A histidine from one of the two His-x-Thr motifs typical of its enzyme family marked this site on RNA 2',3'-cyclic phosphodiesterase. The binder was a nanobody, numbered sequentially along its chain rather than by an antibody scheme.

Target: MRCFIAVDIPERVKKEVMRATERARRSHRDLKWVEEENLHITLKFLGEVEKEKIEKVKRVLDMITRAEAPFNLTTSDFGTFPKRGALRVFWLGIEGDLEEIKRLQERIDRELLKIGFDKEDREFTPHLTLARAKRYSRERVSLEDLDLDSVSGRSFRINEVILYESILRPEGPLYRKISVFKLRGR

Starting nanobody: QVQLQESGGGLVQAGDSLRLSCTTSGSTFSRLILGWFRQAPGEEREFGASIKRLGGTDYADSVKGRFTISRDNAKNTVYLQMNSLKAEDTAVYYCAADDVPFVVPGDDYYYWGQGTQVTVSS

This is the structural model for those sequences.
């Protein structure tokens, strides 16, 4: 099964993000918008994971989360890749306990290397993906074209790490929780 | 912009081998994450294999052990070596690439080739 590790954001923050992007979502339907229920912060994409290896991943995540304390994040500014011109990825930046979430991500990456997963070769910058451009879209959209309300400065607590299955469907991905791991450290 | 051109498809017999190639242009190849996907008639496109910028590989269970993805950065080319082909491997095979410099959710690739037909007869 195809898996990834993430932290969720609370329903109230998801609703605020949806409200802040409502007009942009209506005006730019050629973008592939992330559904409200699918909003999350990815820590690591695992790719194809065998059933036996899933149990090893669960044990690693349980070990890590028993030692890591809950932490606080805050929404930041919108951004895009590329930074200028037609966007390919549109996101909401994340601030707050950045050293905590980076340490959590690094520990996950390091411990999973020990059980046969590749080390992440991309920079980890906490962010909330909101939309991606479609390859065949006739509309070229820049950040400046998006009619957005501010949603920066919304603080929330991270209490859990989640192991997700990603199921590809014609109408878009379905994310199913395989396991939830509470942060229990002090 | 990245452009992808597949080649090497065709008609083969069950048990044969076939190598697909995908040549890129328009961007720095070494920054690309590359993959092969396939779509049989009437079915959804499915993940086959991927290769990260530093050479880490990932395979769908249905092809693991039979297919090998590789990259040649000097030739701007990604390969899919397909061994022990079966009738159920019959599909259009698509090359895909992405150069986003940070982790994004899912298997969503931005650049796609036109596809190459592979037909395996028994």
């Amino acid at each position: 099964m195809r898996c990834f590790i993430a932290v969720d954001i609370p329903e109230r923050v998801k609703k605020e993000v949806m409200r802040a992007t409502e007009r942009a979502r209506r005006s730019h339907r050629d973008l592939k918008w992330v559904e409200e229920e699918n909003l999350h912060i990815t820590l690591k994409f695992l790719g194809e994971v065998e059933k036996e290896k899933i149990e090893k991943v669960k044990r690693v995540l349980d070990m890590i989360t028993r030692a890591e304390a809950p932490f606080n994040l805050t929404t930041s500014d919108f951004g895009t890749f590329p930074k200028r011109g037609a966007l390919r990825v549109f996101w909401l930046g994340i601030e707050g306990d950045l050293e905590e979430i980076k340490r959590l991500q690094e520990r996950i990456d390091r411990e999973l290397l020990k059980i046969g997963f590749d080390k992440e070769d991309r920079e980890f910058t906490p962010h909330l993906t909101l939309a991606r451009a479609k390859r065949y879209s006739r509309e070229r959209v820049s950040l400046e074209d998006l009619d957005l309300d501010s949603v920066s400065g919304r603080s929330f607590r991270i209490n859990e790490v989640i192991l997700y299955e990603s199921i590809l469907r014609p109408e878009g991905p379905l994310y199913r929780k395989i396991s939830v791991f509470k942060l229990r450290g002090r | 912009q990245v452009q992808l051109q597949e080649s090497g498809g065709g008609l083969v017999q069950a048990g044969d081998s076939l190598r697909l190639s995908c040549t890129t242009s328009g961007s720095t190849f070494s920054r690309l994450i590359l993959g092969w996907f396939r779509q049989a008639p009437g079915e959804e496109r499915e993940f086959g294999a991927s290769i990260k910028r530093l050479g880490g590989t990932d395979y769908a269970d249905s092809v693991k052990g039979r297919f090998t993805i590789s990259r040649d950065n000097a030739k701007n080319t990604v390969y899919l070596q397909m061994n022990s082909l079966k009738a159920e491997d019959t599909a259009v095979y698509y090359c895909a690439a992405d150069d986003v410099p940070f982790v994004v959710p899912g298997d969503d690739y931005y650049y796609w080739g036109q596809g190459t037909q592979v037909t395996v007869s028994s």

All structures and binding outcomes here were computed predictions, not measurements. Each step mutated the parent, meaning the best design up to that point.

## Step 1: P101→D, Y110→W

With P101→D and Y110→W in CDR3, the target was predicted to be held far more weakly. P101 had packed against target F81, and Y110 against target R88, A133 and R135. The variant had no reliable pose, so either the charge beside an aromatic ring or the bulkier tryptophan could have been responsible.

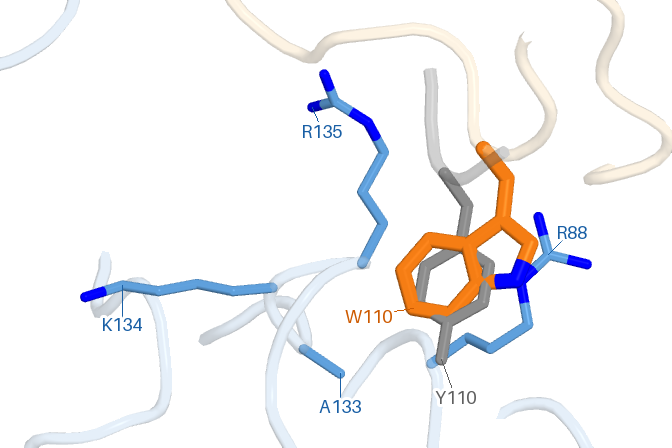
Y110→W by target R88, A133, K134 and R135, with the old side chain gray, the new one orange and target residues blue. Only one of the repeated predictions is pictured each time, with dashes for its possible hydrogen bonds; a bond that most other predictions lack is treated as absent in the text.

## Step 2: D58→E

Given D58→E in CDR2, the variant was expected to fall short of the parent. D58 had formed a salt bridge with target R2 and a hydrogen bond to target E48's backbone. Glutamate kept the charge but yielded no dependable pose, suggesting that reach mattered too.

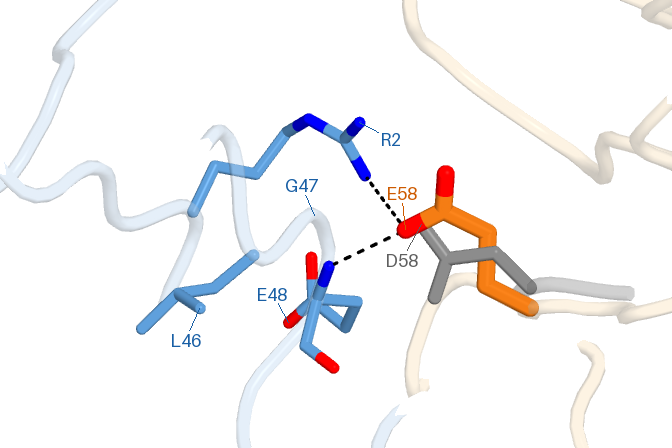
D58→E by target R2, L46, G47 and E48.

## Step 3: F102→Y, D107→W

The model estimated that F102→Y and D107→W in CDR3 diminished binding. F102 had nestled among target F81, V89, W91 and H127, while D107 paired with target R2. The pose became uncertain; a hydroxyl in greasy surroundings and a lost charge pair were both plausible causes.

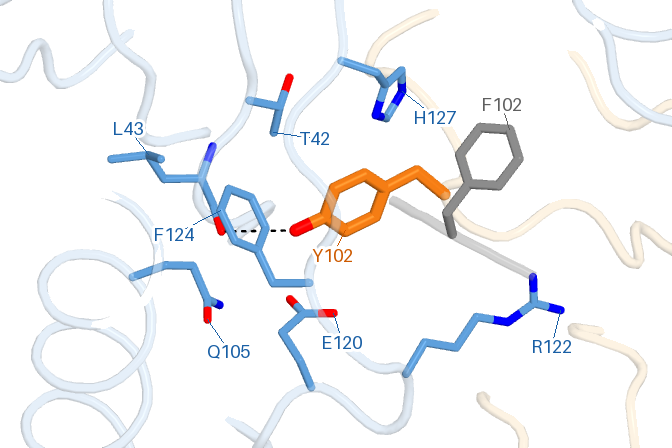
F102→Y by target T42, L43, E120, R122, F124 and H127.

## Step 4: R53→E, G106→S

R53→E in CDR2 and G106→S in CDR3 earned a predicted gain and became the parent. Position 53 switched its salt bridge from target D121 to target R122. S106 only grazed target F45, S166 and Y175, and binder D107 lost its packing on target R2. The new charge pair was a plausible source, but neither mutation was tested alone.

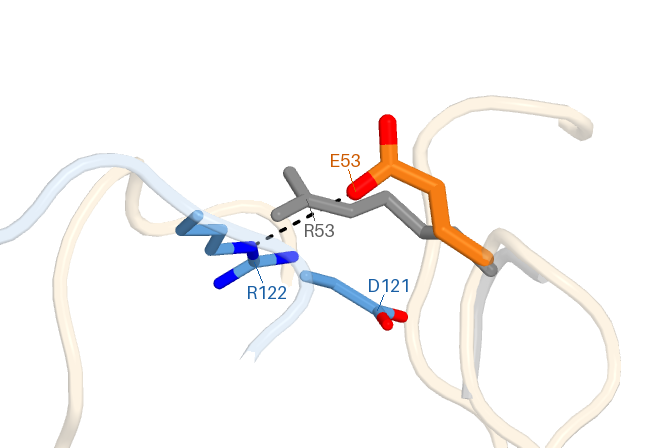
R53→E by target D121 and R122.

## Step 5: Y111→D

With Y111→D in CDR3, the predicted grip was much weaker. The tyrosine had lain against target R88, and aspartate left no credible pose. An opposite charge apparently could not replace a broad ring beside this arginine.

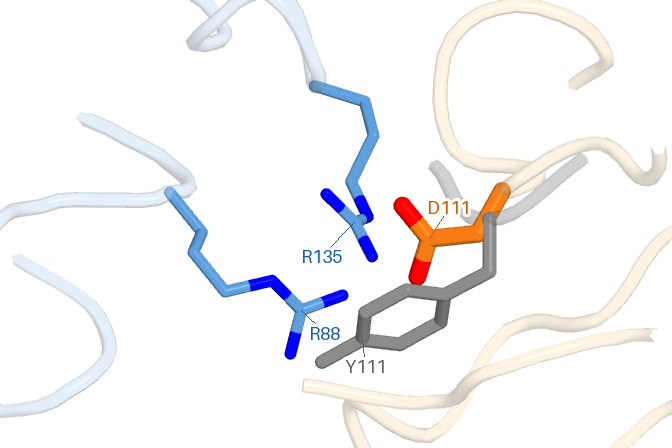
Y111→D, overlaid on the parent's pose, by target R88 and R135.

## Step 6: E53→L, D108→E

Given E53→L in CDR2 and D108→E in CDR3, binding was expected to trail the parent's. L53 contacted target D121 but gave up the salt bridge to target R122. E108 paired with target R132 instead of K32, and binder P105 slipped off target T42. The new contacts seemingly did not repay those lost.

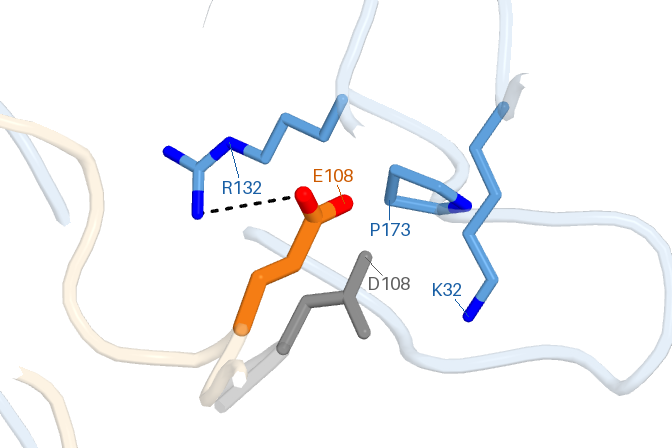
D108→E by target K32, R132 and P173.

## Step 7: D99→W, Y110→F

The model estimated that D99→W and Y110→F in CDR3 sharply reduced binding. Both original residues had engaged target R88, D99 by a salt bridge and Y110 by packing. No trustworthy pose emerged, though losing the charge looked more disruptive than losing a hydroxyl.

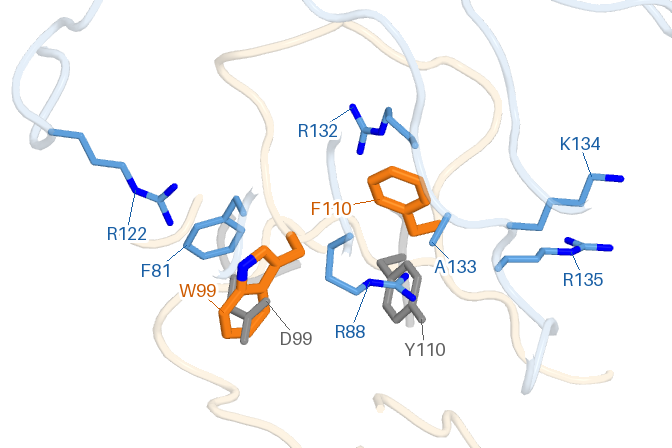
Y110→F and D99→W by target F81, R88, R122, R132 and R135.

## Step 8: D99→V

D99→V alone came out as a large predicted loss, again without a reliable pose. Valine was small but, like tryptophan, could not pair with target R88. That pointed to the missing carboxylate, more than bulk, as the problem.

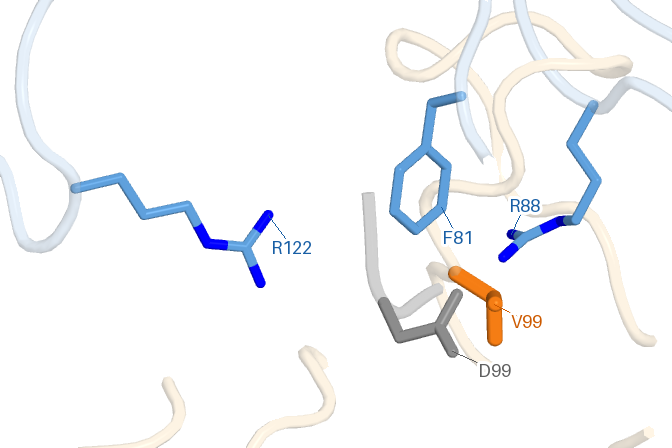
D99→V, overlaid on the parent's pose, by target F81, R88 and R122.

## Step 9: V103→I

With V103→I in CDR3, the target was predicted to be held more tightly, and the mutation was kept. Valine had touched target T42 and E120; isoleucine reached target K44, E120 and F124, probably filling the space better with its extra carbon. Binder Y111 also gained a hydrogen bond to target R88, and binder R31 a backbone one to target R122.

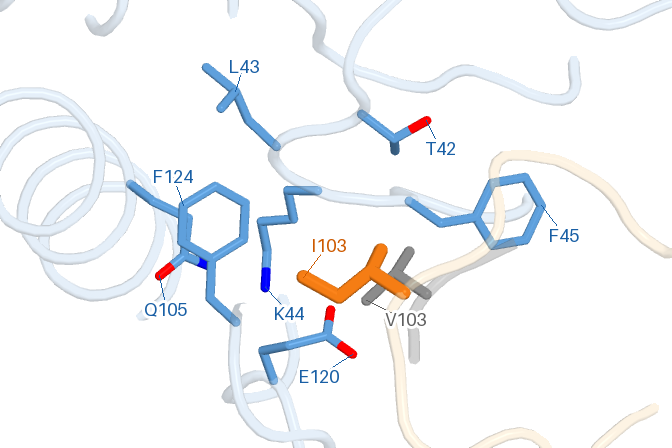
V103→I by target T42, L43, K44, F45, E120 and F124.

## Step 10: L54→V, D58→H

Given L54→V and D58→H in CDR2, the variant was expected to bind far less well. L54 had rested on target D121, and D58 had paired with target R2. The pose was unresolved. The result fitted a need for aspartate at 58, although the shorter valine may have contributed.

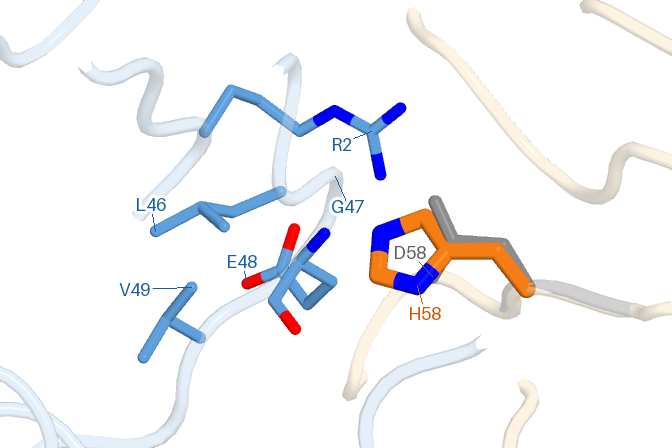
D58→H, overlaid on the parent's pose, by target R2, G47, E48 and V49.

## Step 11: P105→D, Y110→F

The model estimated that P105→D and Y110→F in CDR3 boosted binding, and both were carried forward. D105 kept proline's packing on target F4, H40 and T42 and added hydrogen bonds to target H40, T42 and Y175. Its carboxylate may have mimicked the phosphate such motifs recognize. F110 packed on target R88 and A133 as tyrosine had, making D105 the likelier contributor. Elsewhere, binder K52 paired with target D118, while backbone bonds to target D121 and R122 were lost.

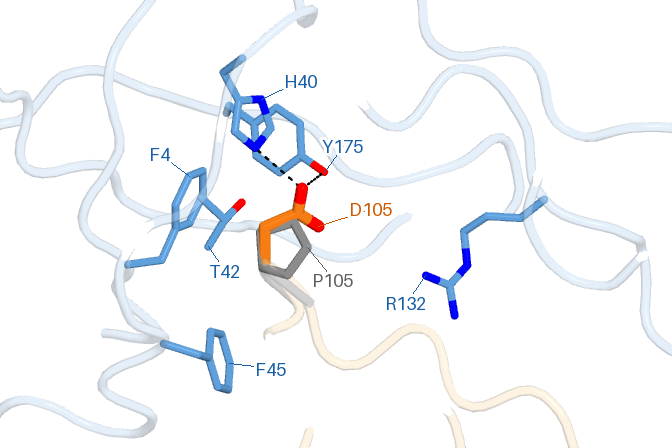
P105→D by target F4, H40, T42, F45, R132 and Y175.

## Step 12: D98→K

D98→K in CDR3 drew a verdict of heavy predicted loss. D98 had bridged target R88 and R132. Lysine gave no convincing pose, presumably because both arginines repelled it.

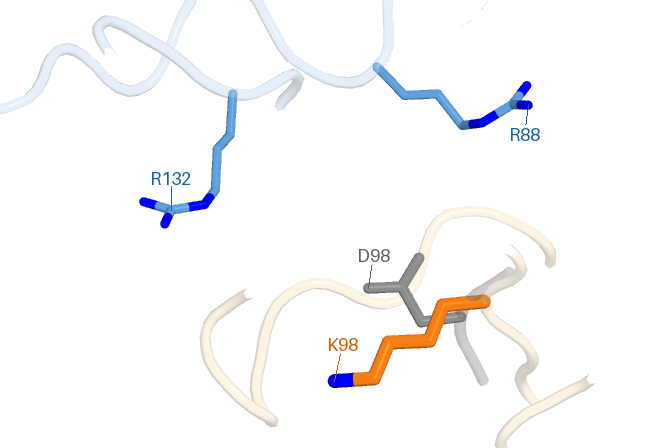
D98→K by target R88 and R132.

## Step 13: V100→S

With V100→S in CDR3, the predicted hold tightened, giving a new parent. Position 100 traded packing on target F81 for a backbone hydrogen bond to target R122. Binder R31, E53 and L54 regained their backbone bonds to target R122 or D121, although binder D98 lost its salt bridge to target R88 and binder F102 left target F81. The smaller side chain perhaps let the loops resettle.

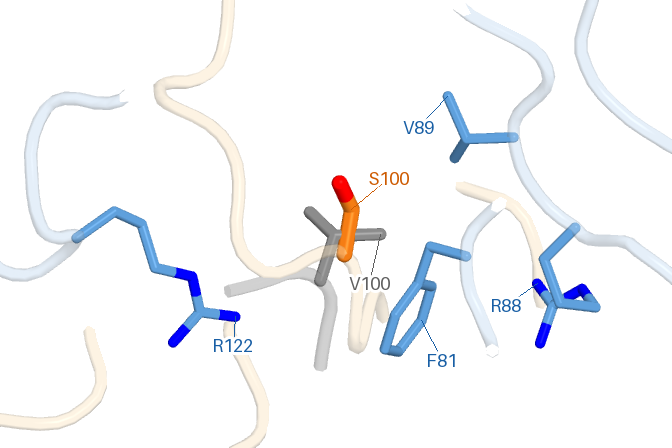
V100→S by target F81, R88, V89 and R122.

## Step 14: Y111→K

Given Y111→K, the variant was expected to fall far below the parent. Tyrosine had packed on and hydrogen-bonded to target R88, whereas lysine found no stable partner. The nanobody shifted, losing framework contacts with target L168, E48 and E50. Both charges had now fared badly here, suggesting the tyrosine itself mattered.

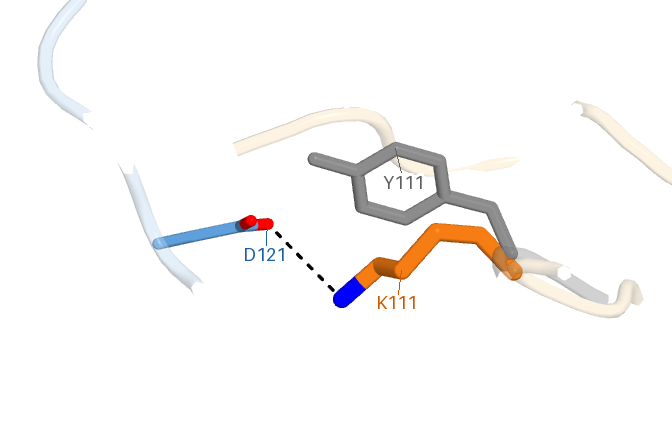
Y111→K, with the old binder overlaid on the new pose and target D121 drawn.

## Step 15: K52→N, F110→N

The model estimated that K52→N in CDR2 and F110→N in CDR3 greatly weakened binding. K52 had leaned on target D121, and F110 had covered target R88, A133, K134 and R135. Short asparagines probably offered too little surface, but without a firm pose their effects could not be separated.

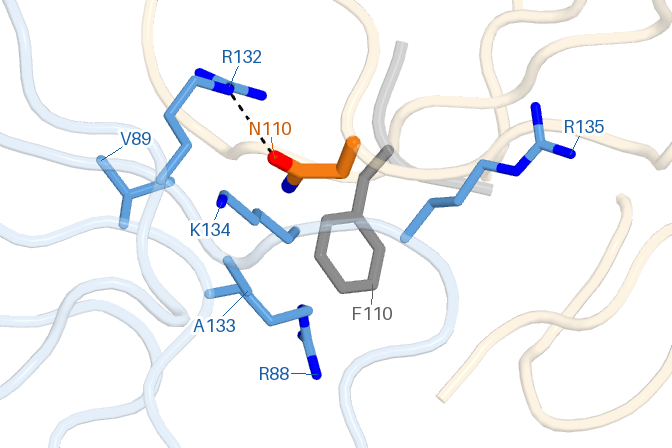
F110→N by target R88, V89, R132, A133, K134 and R135.

## Step 16: S106→L, D107→I

S106→L and D107→I in CDR3 were judged a large predicted loss. The packing of S106 on target P173 and the salt bridge from D107 to target R2 gave way to glancing contacts. Binder D98 gained salt bridges, but framework contacts with target R2, E48 and L168 disappeared. The hydrophobic pair seemed to unseat that side of the interface.

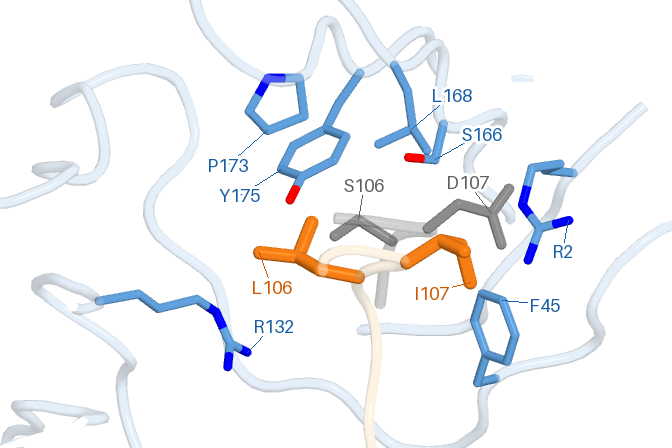
S106→L and D107→I by target R2, F45, R132, S166, L168, P173 and Y175.

## Step 17: L54→N, D98→M

With L54→N in CDR2 and D98→M in CDR3, the predicted hold was far weaker, and no clear pose remained. L54 had packed on target D121, and the two positions had made backbone hydrogen bonds to target D121 and R122, respectively. Such bonds need no particular side chain, so lost packing or lost negative charge was a likelier cause.

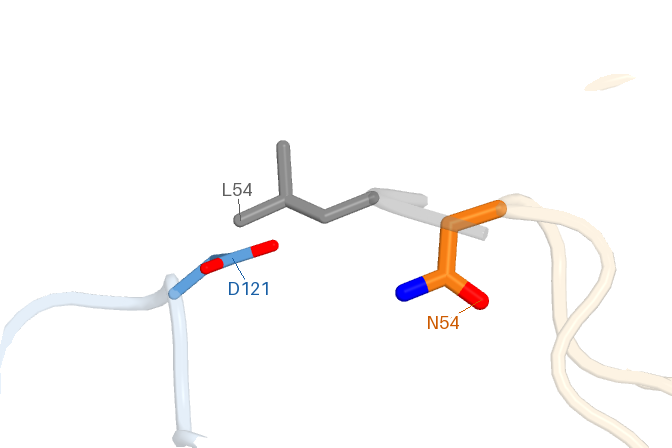
L54→N by target D121.

## The resulting design

The best design came from step 13 and carried R53→E, V100→S, V103→I, P105→D, G106→S and Y110→F. It had a confidently modelled interface and was predicted to bind far better than the start.

Final nanobody: QVQLQESGGGLVQAGDSLRLSCTTSGSTFSRLILGWFRQAPGEEREFGASIKELGGTDYADSVKGRFTISRDNAKNTVYLQMNSLKAEDTAVYYCAADDSPFIVDSDDYFYWGQGTQVTVSS

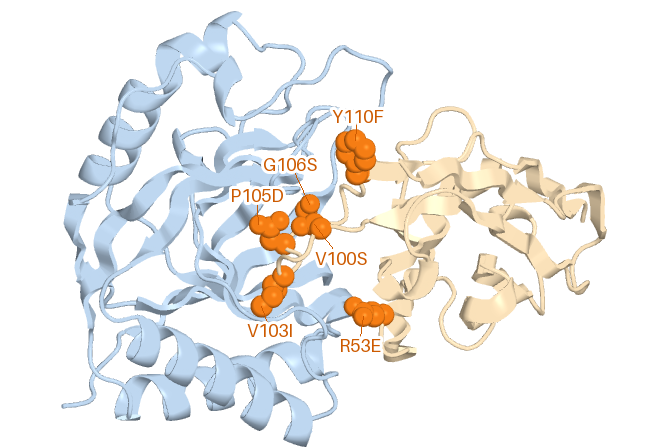
The whole final complex, with the target pale blue, the binder pale orange and the changed side chains as orange spheres.

## What this target wanted

The predictions favored well-placed acids against this arginine-rich surface: binder D58 and D107 at target R2, D99 at target R88, E53 at target R122, D108 at target K32, and D105 at target H40, T42 and R132. They also favored keeping binder D98. Of these, only positions 58, 98 and 99 were mutated alone.

Around those charges, the favored binder had F102 against target V89, W91 and H127, isoleucine at 103, small serines at 100 and 106, and aromatic rings at 110 and 111 beside target R88. The predictions argued against lengthening D58, making the CDR3 acids hydrophobic or positive, and replacing Y111 with either charge.